Researcher: The target is the ESAT-6-like protein from Carnobacterium maltaromaticum.

Target sequence: MAKIEILGESLEQASKGADDLKNSVKTSLDLTKKLKNYVGGAKWSGETRDAFEAYLDIIVQYHEDLYAATKLQTTAFNHLKENIAAFDSQPEAAKVRSL

Starting minibinder: FNAFKIIVKMLKELTKFLKEEKKELEDDDDDEEGEEIDELIKMLEKQVKETIKQANKQEAAME

Modelled complex:
């Protein structure tokens, strides 16, 4: 198996995993925001509600940070794919250099 | 993949919190708040189930 083919397969598996993670985090974030919106509109009040919403805000923020990280990861993998494609188009230069 | 396990733990704590609150609201005879708490519990339990699925999927991919 060629080195570039092995890197491409590993990168594709990592890229797929990153994309699945991003989609899962986005779904969870959307559900958590729906929960927060529901609490904001609910006929529920008091210190217990305030505590629940405060904790929910922490969970929302955690999801938003995680989603941002998964987006950066997906972008990084896309750039890696482009770099490997560009590198693969210059096999002569790489061969001469390794000699 | 600690991120999904952390999320599961946090969501389970929230679900527990809501179940305790619902118990107190039933004592106060507040049907409308009880219905809204029930919906929140349902949404949380569904989210916990989905998040556990994703955690297991990500762990398998890492192995």
């Amino acid at each position: 198996m060629a080195k570039i083919e092995i890197l491409g397969e590993s990168l594709e598996q990592a890229s797929k995993g990153a994309d699945d993670l991003k989609n899962s985090v986005k779904t969870s974030l959307d559900l958590t925001k729906k929960l927060k919106n529901y609490v904001g509109g609910a006929k529920w009040s008091g210190e217990t509600r305030d505590a629940f919403e405060a904790y929910l805000d922490i969970i929302v923020q955690y999801h938003e940070d995680l989603y941002a990280a998964t987006k950066l990861q997906t972008t990084a993998f896309n750039h890696l794919k482009e770099n490997i494609a560009a590198f693969d188009s210059q096999p002569e230069a790489a061969k001469v250099r390794s000699l | 993949f600690n991120a999904f396990k952390i999320i599961v733990k946090m969501l389970k704590e929230l679900t527990k919190f809501l179940k305790e609150e619902k118990k107190e609201l039933e004592d106060d005879d507040d049907d409308e708040e009880g219905e809204e708490i029930d919906e929140l519990i349902k949404m949380l339990e569904k989210q916990v189930k989905e998040t556990i699925k994703q955690a297991n999927k990500q762990e398998a991919a890492m192995e």

Modeller: All structures and binding changes here are computed predictions, not experimental observations.

Researcher: The first mutant combines F4->M, L11->Q, L40->K and M43->L in the binder. On the target, F4 touches L21, S24 and V25; L11 meets I59; L40 lies against L35, Y38, V39 and W44; and M43 meets K34 and L35. How does it fare?

Modeller: It ranks worse than the starting design, which remains the baseline. The mutant cannot be placed reliably on the target. Putting a charged lysine among hydrophobic side chains is a plausible cause, but the four replacements are not separated.

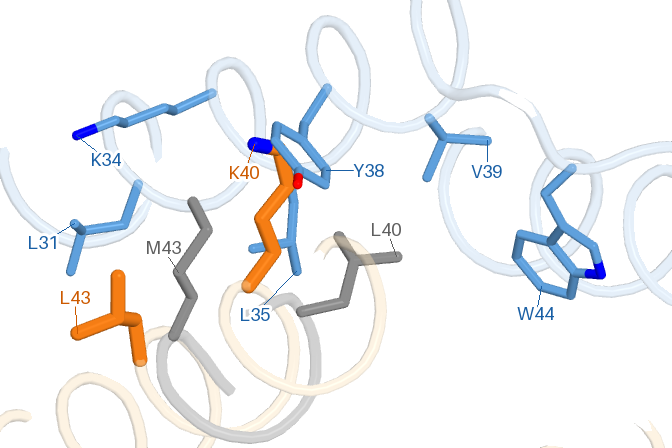
L40->K and M43->L overlaid on the baseline pose near target L35, Y38, V39 and W44, with old side chains gray, new ones orange and target residues blue. Each close-up shows one of several predicted models, with close polar atoms joined by dashes; some don't hold up in repeat predictions, and the text doesn't count them.

Researcher: What about L18->M? This leucine in the binder's first helix contacts target W44 and F52.

Modeller: It is predicted to weaken binding, and the new contacts are uncertain. Methionine is also hydrophobic, so the aromatic pair may prefer leucine's shape and lower flexibility.

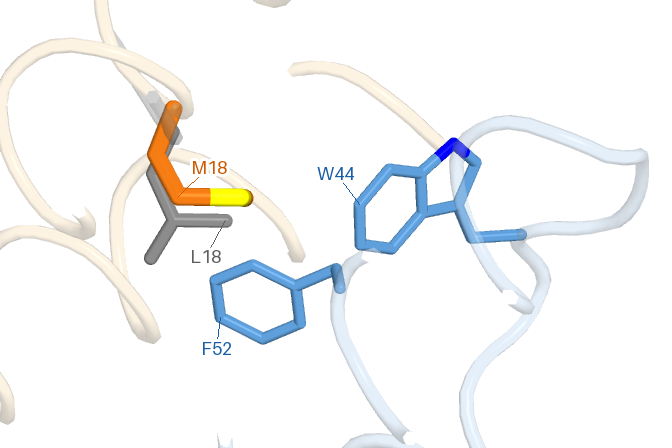
L18->M beside target W44 and F52.

Researcher: Next come F17->H, E32->Q, E36->M and K57->Y. Binder F17 touches target T48 and F52, while E32 and K57 form salt bridges to target K43 and D20, respectively. E36 contacts target Y38, A42 and K43, hydrogen bonding to the K43 backbone.

Modeller: This mutant scores below the baseline and has no dependable bound structure. It removes the charges behind those salt bridges and makes an aromatic contact more polar, any of which could contribute.

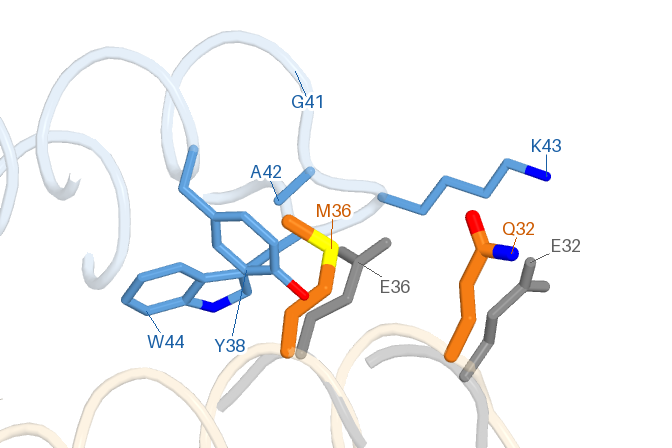
E36->M and E32->Q overlaid on the baseline pose near target Y38, A42 and K43.

Researcher: Binder E21, in the first helix, touches target W44 and T48 and hydrogen bonds to W44. What does E21->F do?

Modeller: It is predicted to be tolerated, without a gain, so the baseline stays. Phenylalanine touches the same residues but lacks the hydrogen bond; its ring may compensate. Elsewhere, binder M43 reaches target Y38, and Q47 loses a hydrogen bond to target S28.

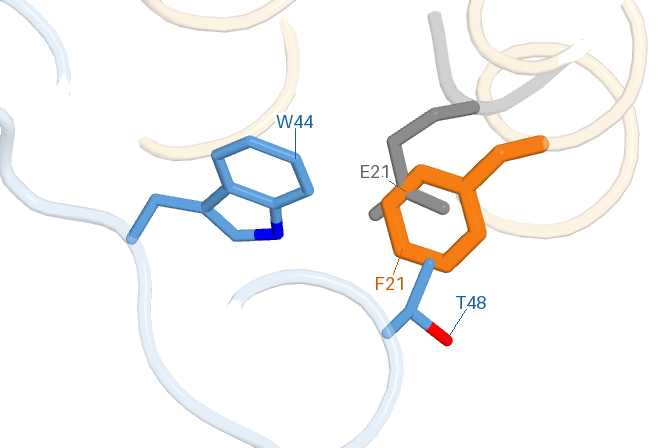
E21->F beside target W44 and T48.

Researcher: And L18->W, at the leucine facing target W44 and F52?

Modeller: That ranks worse, with no trustworthy placement. Tryptophan may be too bulky. Taken with the methionine result, this suggests that hydrophobicity alone is not enough here.

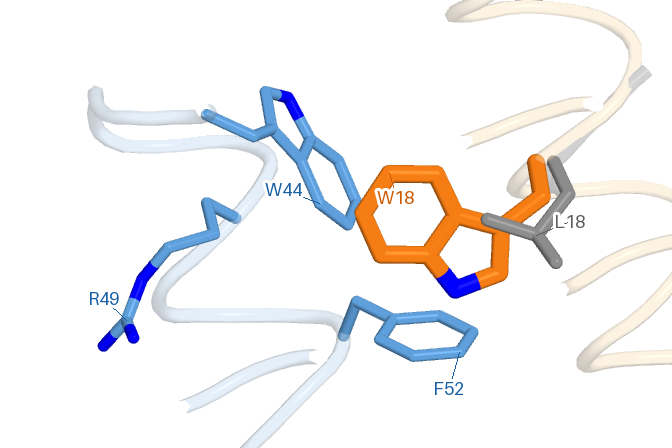
L18->W overlaid on the baseline pose near target W44, R49 and F52.

Researcher: I37, in the binder's second helix, also touches target W44. How does I37->W compare?

Modeller: The replacement is predicted to be damaging. Its contacts cannot be read with confidence, but a large indole ring may not fit the space that isoleucine fills.

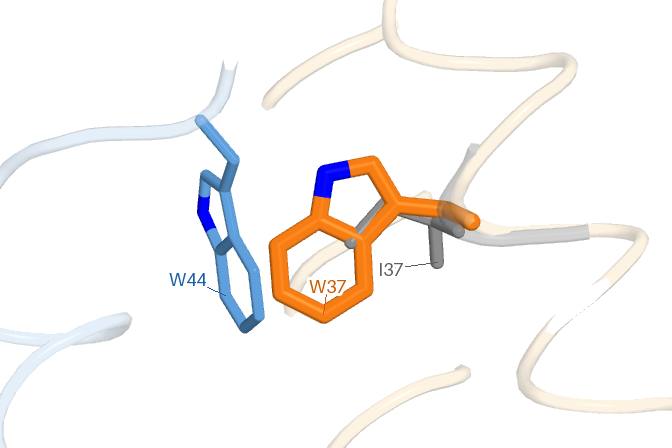
I37->W overlaid on the baseline pose near target W44.

Researcher: What happens with E36->L alone? The glutamate lies against target Y38, A42 and K43 and bonds to the K43 backbone.

Modeller: It scores below the baseline, and its bound arrangement is unresolved. Leucine's side chain cannot accept a hydrogen bond, so it probably gives up a polar anchor on the target's loop.

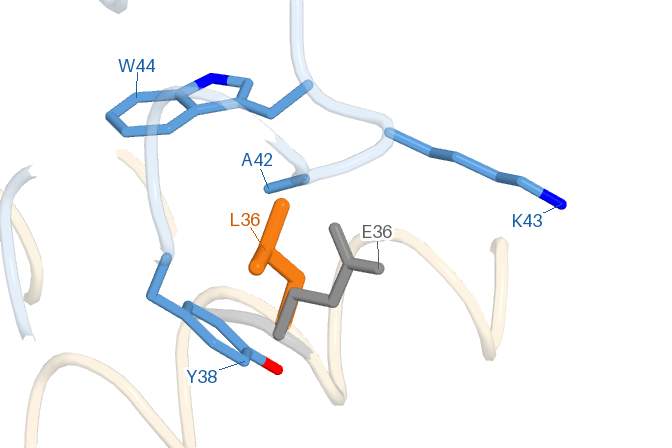
E36->L overlaid on the baseline pose near target Y38, A42, K43 and W44.

Researcher: Binder E50, in the second helix, makes no consistent contact with the target. What about E50->Y?

Modeller: It is predicted to strengthen binding greatly and becomes the baseline. Tyrosine rests against target T27, S28 and L31, so its ring likely covers helix surface that glutamate leaves unused. Binder L14, L40 and M43 also gain contacts with target L56, F52 and Y38, respectively, while L11 eases away from target I59 and Q47 loses a hydrogen bond to target S28.

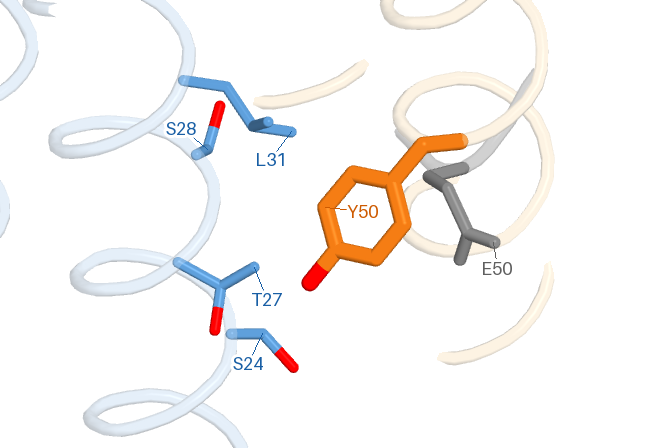
E50->Y beside target S24, T27, S28 and L31.

Researcher: With Y50 in place, consider F17->T, L18->Q, E21->Q and L44->M. On the target, F17 touches T48 and F52, L18 touches W44 and F52, E21 meets T48, and L44 meets L35 and F52.

Modeller: The combination ranks far worse and yields no reliable complex. The likely cost is stripping hydrophobic cover from target W44 and F52, though no single replacement can be blamed.

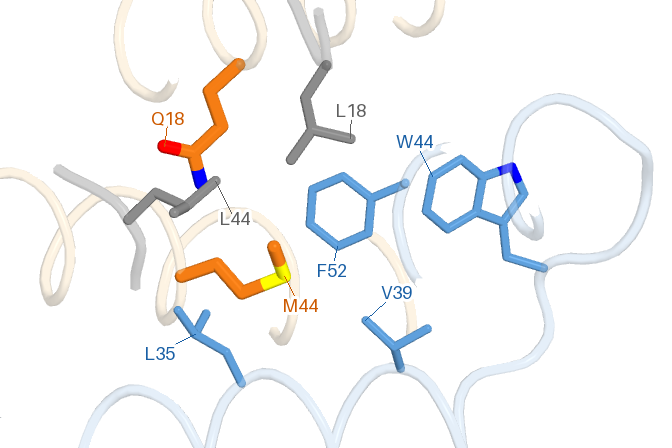
L44->M and L18->Q overlaid on the baseline pose near target L35, V39, W44 and F52.

Researcher: How about I7->V, L11->I, L18->M and L40->M? On the target, I7 contacts Y62 and H63, L11 grazes I59, L18 meets W44 and F52, and L40 meets Y38, V39, W44 and F52.

Modeller: Together they score far below the baseline. Binder V7 and M18 keep the same partners, I11 rests on target I59, and M40 trades target F52 for L35. Binder L14 loses target L56, while Q47 gains contacts with target S28 and T32. These shifts do not explain so large a drop, although L18->M is also unfavorable alone.

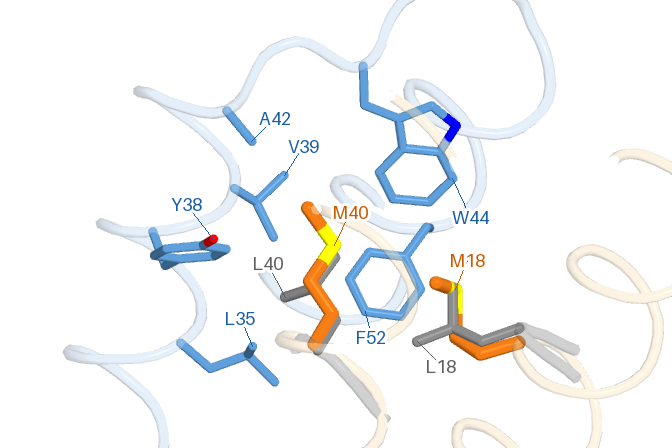
L40->M and L18->M beside target L35, Y38, V39, W44 and F52.

Researcher: I6, early in the binder's first helix, touches target Y62. What follows from I6->T?

Modeller: It ranks about the same, and the baseline keeps isoleucine. Threonine still meets target Y62, suggesting that a smaller, partly polar side chain suffices.

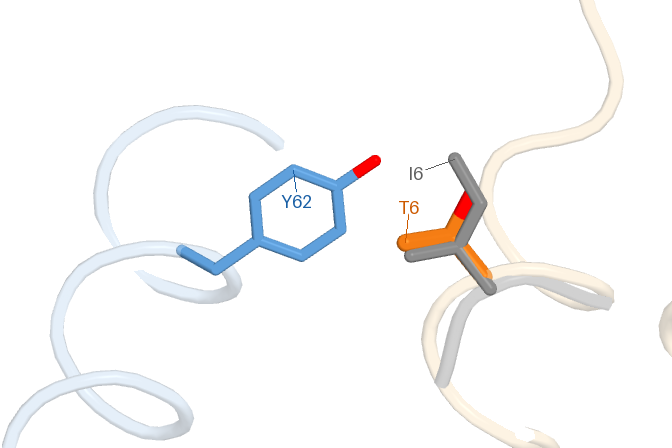
I6->T beside target Y62.

Researcher: Now take M10->A, E36->I, E39->A and M43->Q. Binder M10 touches target I59, E39 touches target Y38, and M43 meets target L35 and Y38. E36 contacts target A42 and hydrogen bonds to target Y38 and the K43 backbone.

Modeller: This set is predicted to weaken binding sharply, leaving the placement uncertain. The alanines remove packing surface, isoleucine cannot make glutamate's hydrogen bonds, and glutamine adds polarity beside target L35. Several of these costs may add up.

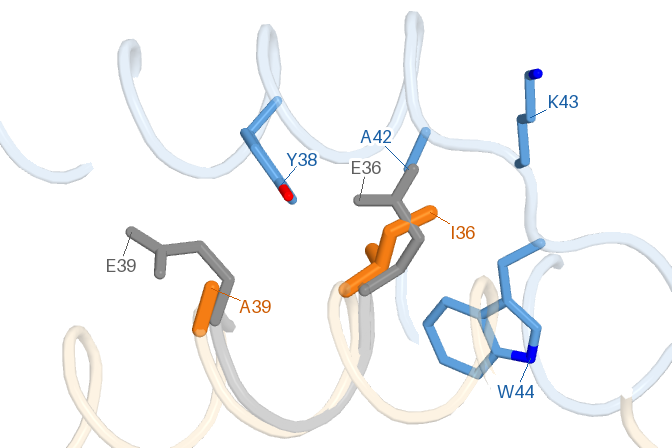
E36->I and E39->A overlaid on the baseline pose near target Y38, A42, K43 and W44.

Researcher: Binder A3 sits near the start of the first helix, against target L66. What does A3->P do?

Modeller: It is predicted to be advantageous and joins Y50 in the baseline. Proline keeps the contact with target L66, which binder F1 now also reaches, while E32 loses its packing against target K43. Proline often suits a helix's first turn and may steady this end.

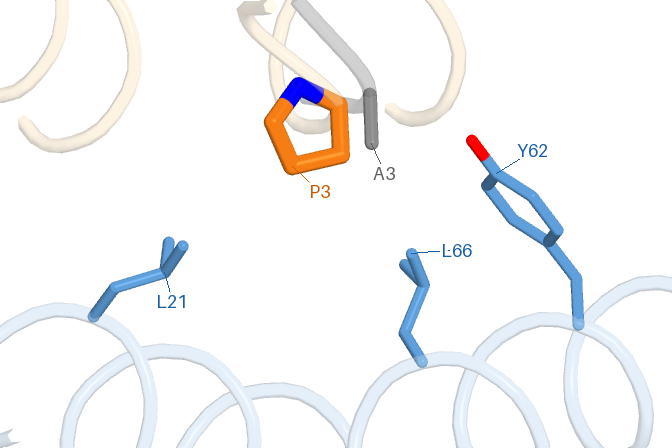
A3->P beside target L21, Y62 and L66.

Researcher: And L40->Q? That second-helix leucine contacts target Y38, V39, W44 and F52.

Modeller: The mutant ranks far worse, with no dependable picture of its contacts. Burying a polar amide in this hydrophobic patch probably costs hydration without offering good hydrogen bonds in return.

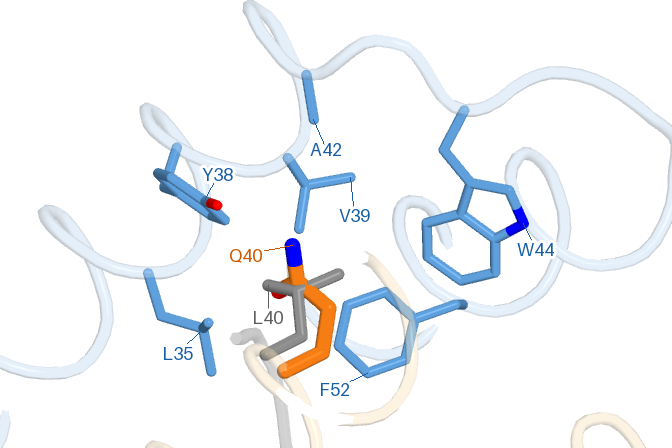
L40->Q beside target L35, Y38, V39, W44 and F52.

Researcher: Q58, late in the binder's second helix, only brushes target L21. How does Q58->I fare?

Modeller: It scores below the baseline. Isoleucine still hardly reaches target L21, so its hydrophobicity seems to buy nothing. Binder F1 loses target L66, Q54 gains target S24, and E36 swaps a hydrogen bond from target Y38 to the W44 backbone. None of this clearly explains the decline.

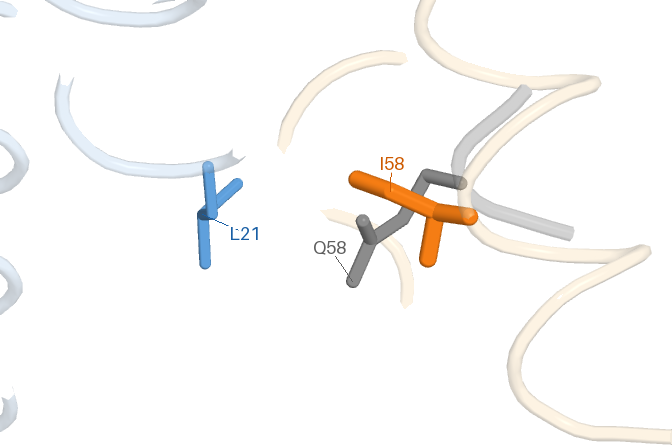
Q58->I beside target L21.

Researcher: What about F4->I, where the binder's ring touches target L21, S24 and V25?

Modeller: Binding is predicted to weaken. Isoleucine retains only target L21; binder Y50 loses target S28 and L31, and F1 loses target L66. Gains at binder L11, E36 and Q47 apparently do not compensate. A shorter side chain, branched close to the backbone, may reach this patch poorly.

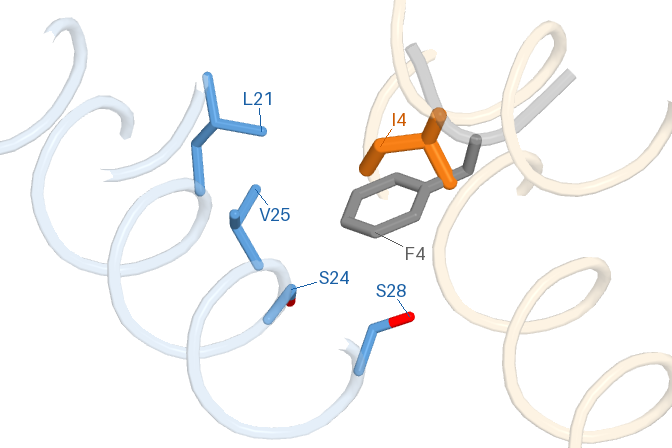
F4->I beside target L21, S24, V25 and S28.

Researcher: Another mutant combines F4->L, I6->T, F17->I and E63->Q. On the target, F4 meets L21, S24 and V25, I6 meets Y62, and F17 meets T48 and F52. The binder's terminal E63 has no lasting contact.

Modeller: It ranks better, and all four replacements enter the baseline. L4 keeps target L21 and S24, T6 keeps target Y62, I17 keeps target F52, and Q63 stays free. Binder P3, M10 and E13 gain target L21, Y62 and Y55, respectively, while F1, L14 and L40 lose target L66, L56 and F52. The first helix may settle more favorably, but no individual replacement can take the credit.

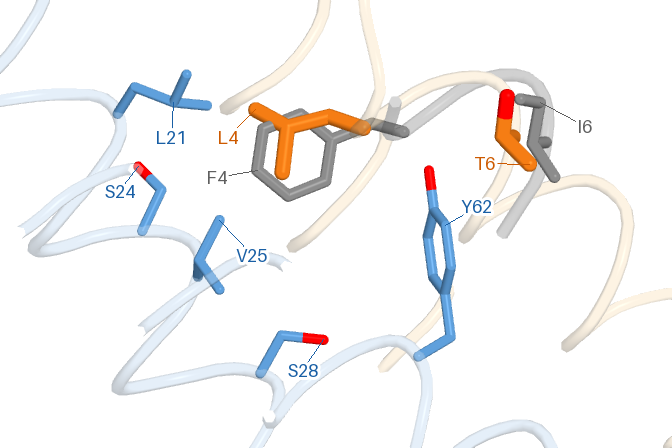
F4->L and I6->T beside target L21, S24, V25 and Y62.

Researcher: Consider E36->D, L40->I, Q47->M and V48->T in the second helix. E36 touches target A42 and bonds to target Y38 and the K43 backbone. L40 contacts target Y38, V39 and W44. Q47 touches target L31 and hydrogen bonds to target S28 and T32, while binder V48 has no regular partner.

Modeller: The set is predicted to be damaging. D36 keeps the hydrogen bonds but packs only against target A42, and I40 adds target L35 and F52. M47 touches target L31, T32 and L35 without hydrogen bonding. Binder L4 and I17 also lose target S24 and F52, respectively. Losing glutamine's polar network may matter, though its effect is not isolated.

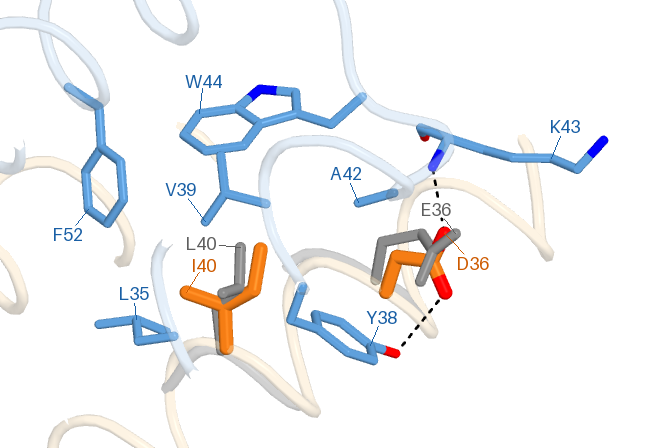
L40->I and E36->D beside target L35, Y38, A42, K43, W44 and F52.

Researcher: Binder L14, in the first helix, contacts target F52, Y55 and I59. What does L14->I give?

Modeller: It scores about level with the baseline and is not carried forward. Isoleucine keeps those partners and adds target L56, while binder E13 loses its packing against target Y55. The changes may offset each other.

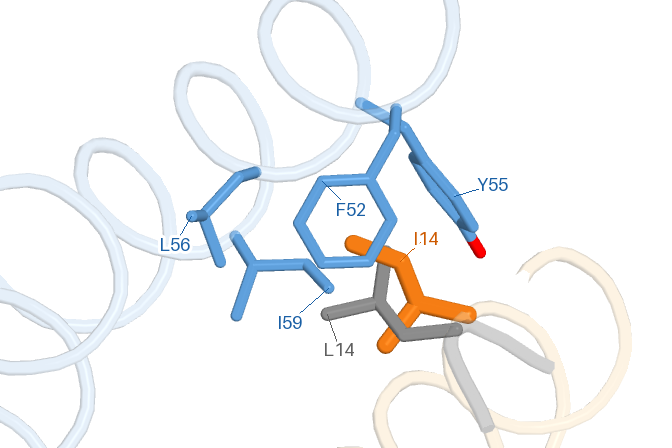
L14->I beside target F52, Y55, L56 and I59.

Researcher: Which design ranks best overall?

Modeller: The one carrying A3->P, F4->L, I6->T, F17->I, E50->Y and E63->Q. It ranks far better than the start, and its interface is predicted with confidence.

Final sequence: FNPLKTIVKMLKELTKILKEEKKELEDDDDDEEGEEIDELIKMLEKQVKYTIKQANKQEAAMQ

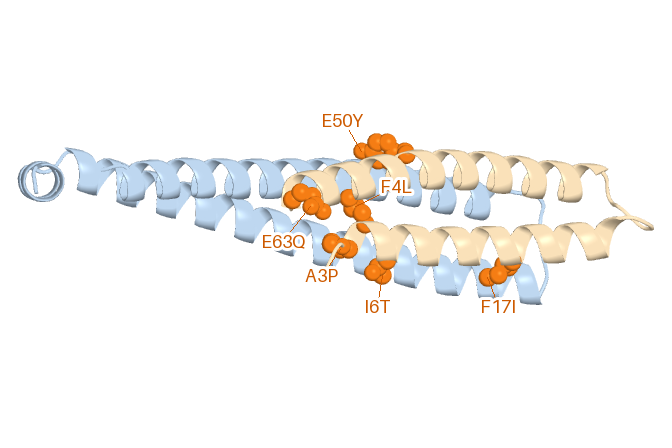
The final complex, with the target pale blue, the binder pale orange and side chains that differ from the start as orange spheres.

Researcher: What does this target want from a binder?

Modeller: The predictions favor a closely fitted hydrophobic core around target Y38, W44 and F52, supplied by binder L18, I37, L40, M43 and L44. Binder I7, M10 and L14 continue that surface along target Y55, I59 and Y62. Beside the core, they favor hydrogen-bonding side chains: glutamate at 36 for target Y38 and the K43 backbone and, less certainly, glutamine at 47 for target S28 and T32.

The clearest predicted gains come from tyrosine at binder position 50, which lies against target T27 in the final design, and proline at 3. Position 4 accommodates phenylalanine or, alongside other replacements, leucine, while 6, 14 and 21 tolerate some variation. The predictions argue against polar side chains at 40, methionine or tryptophan at 18, tryptophan at 37, hydrophobic replacements at 36, and isoleucine at 4 or 58.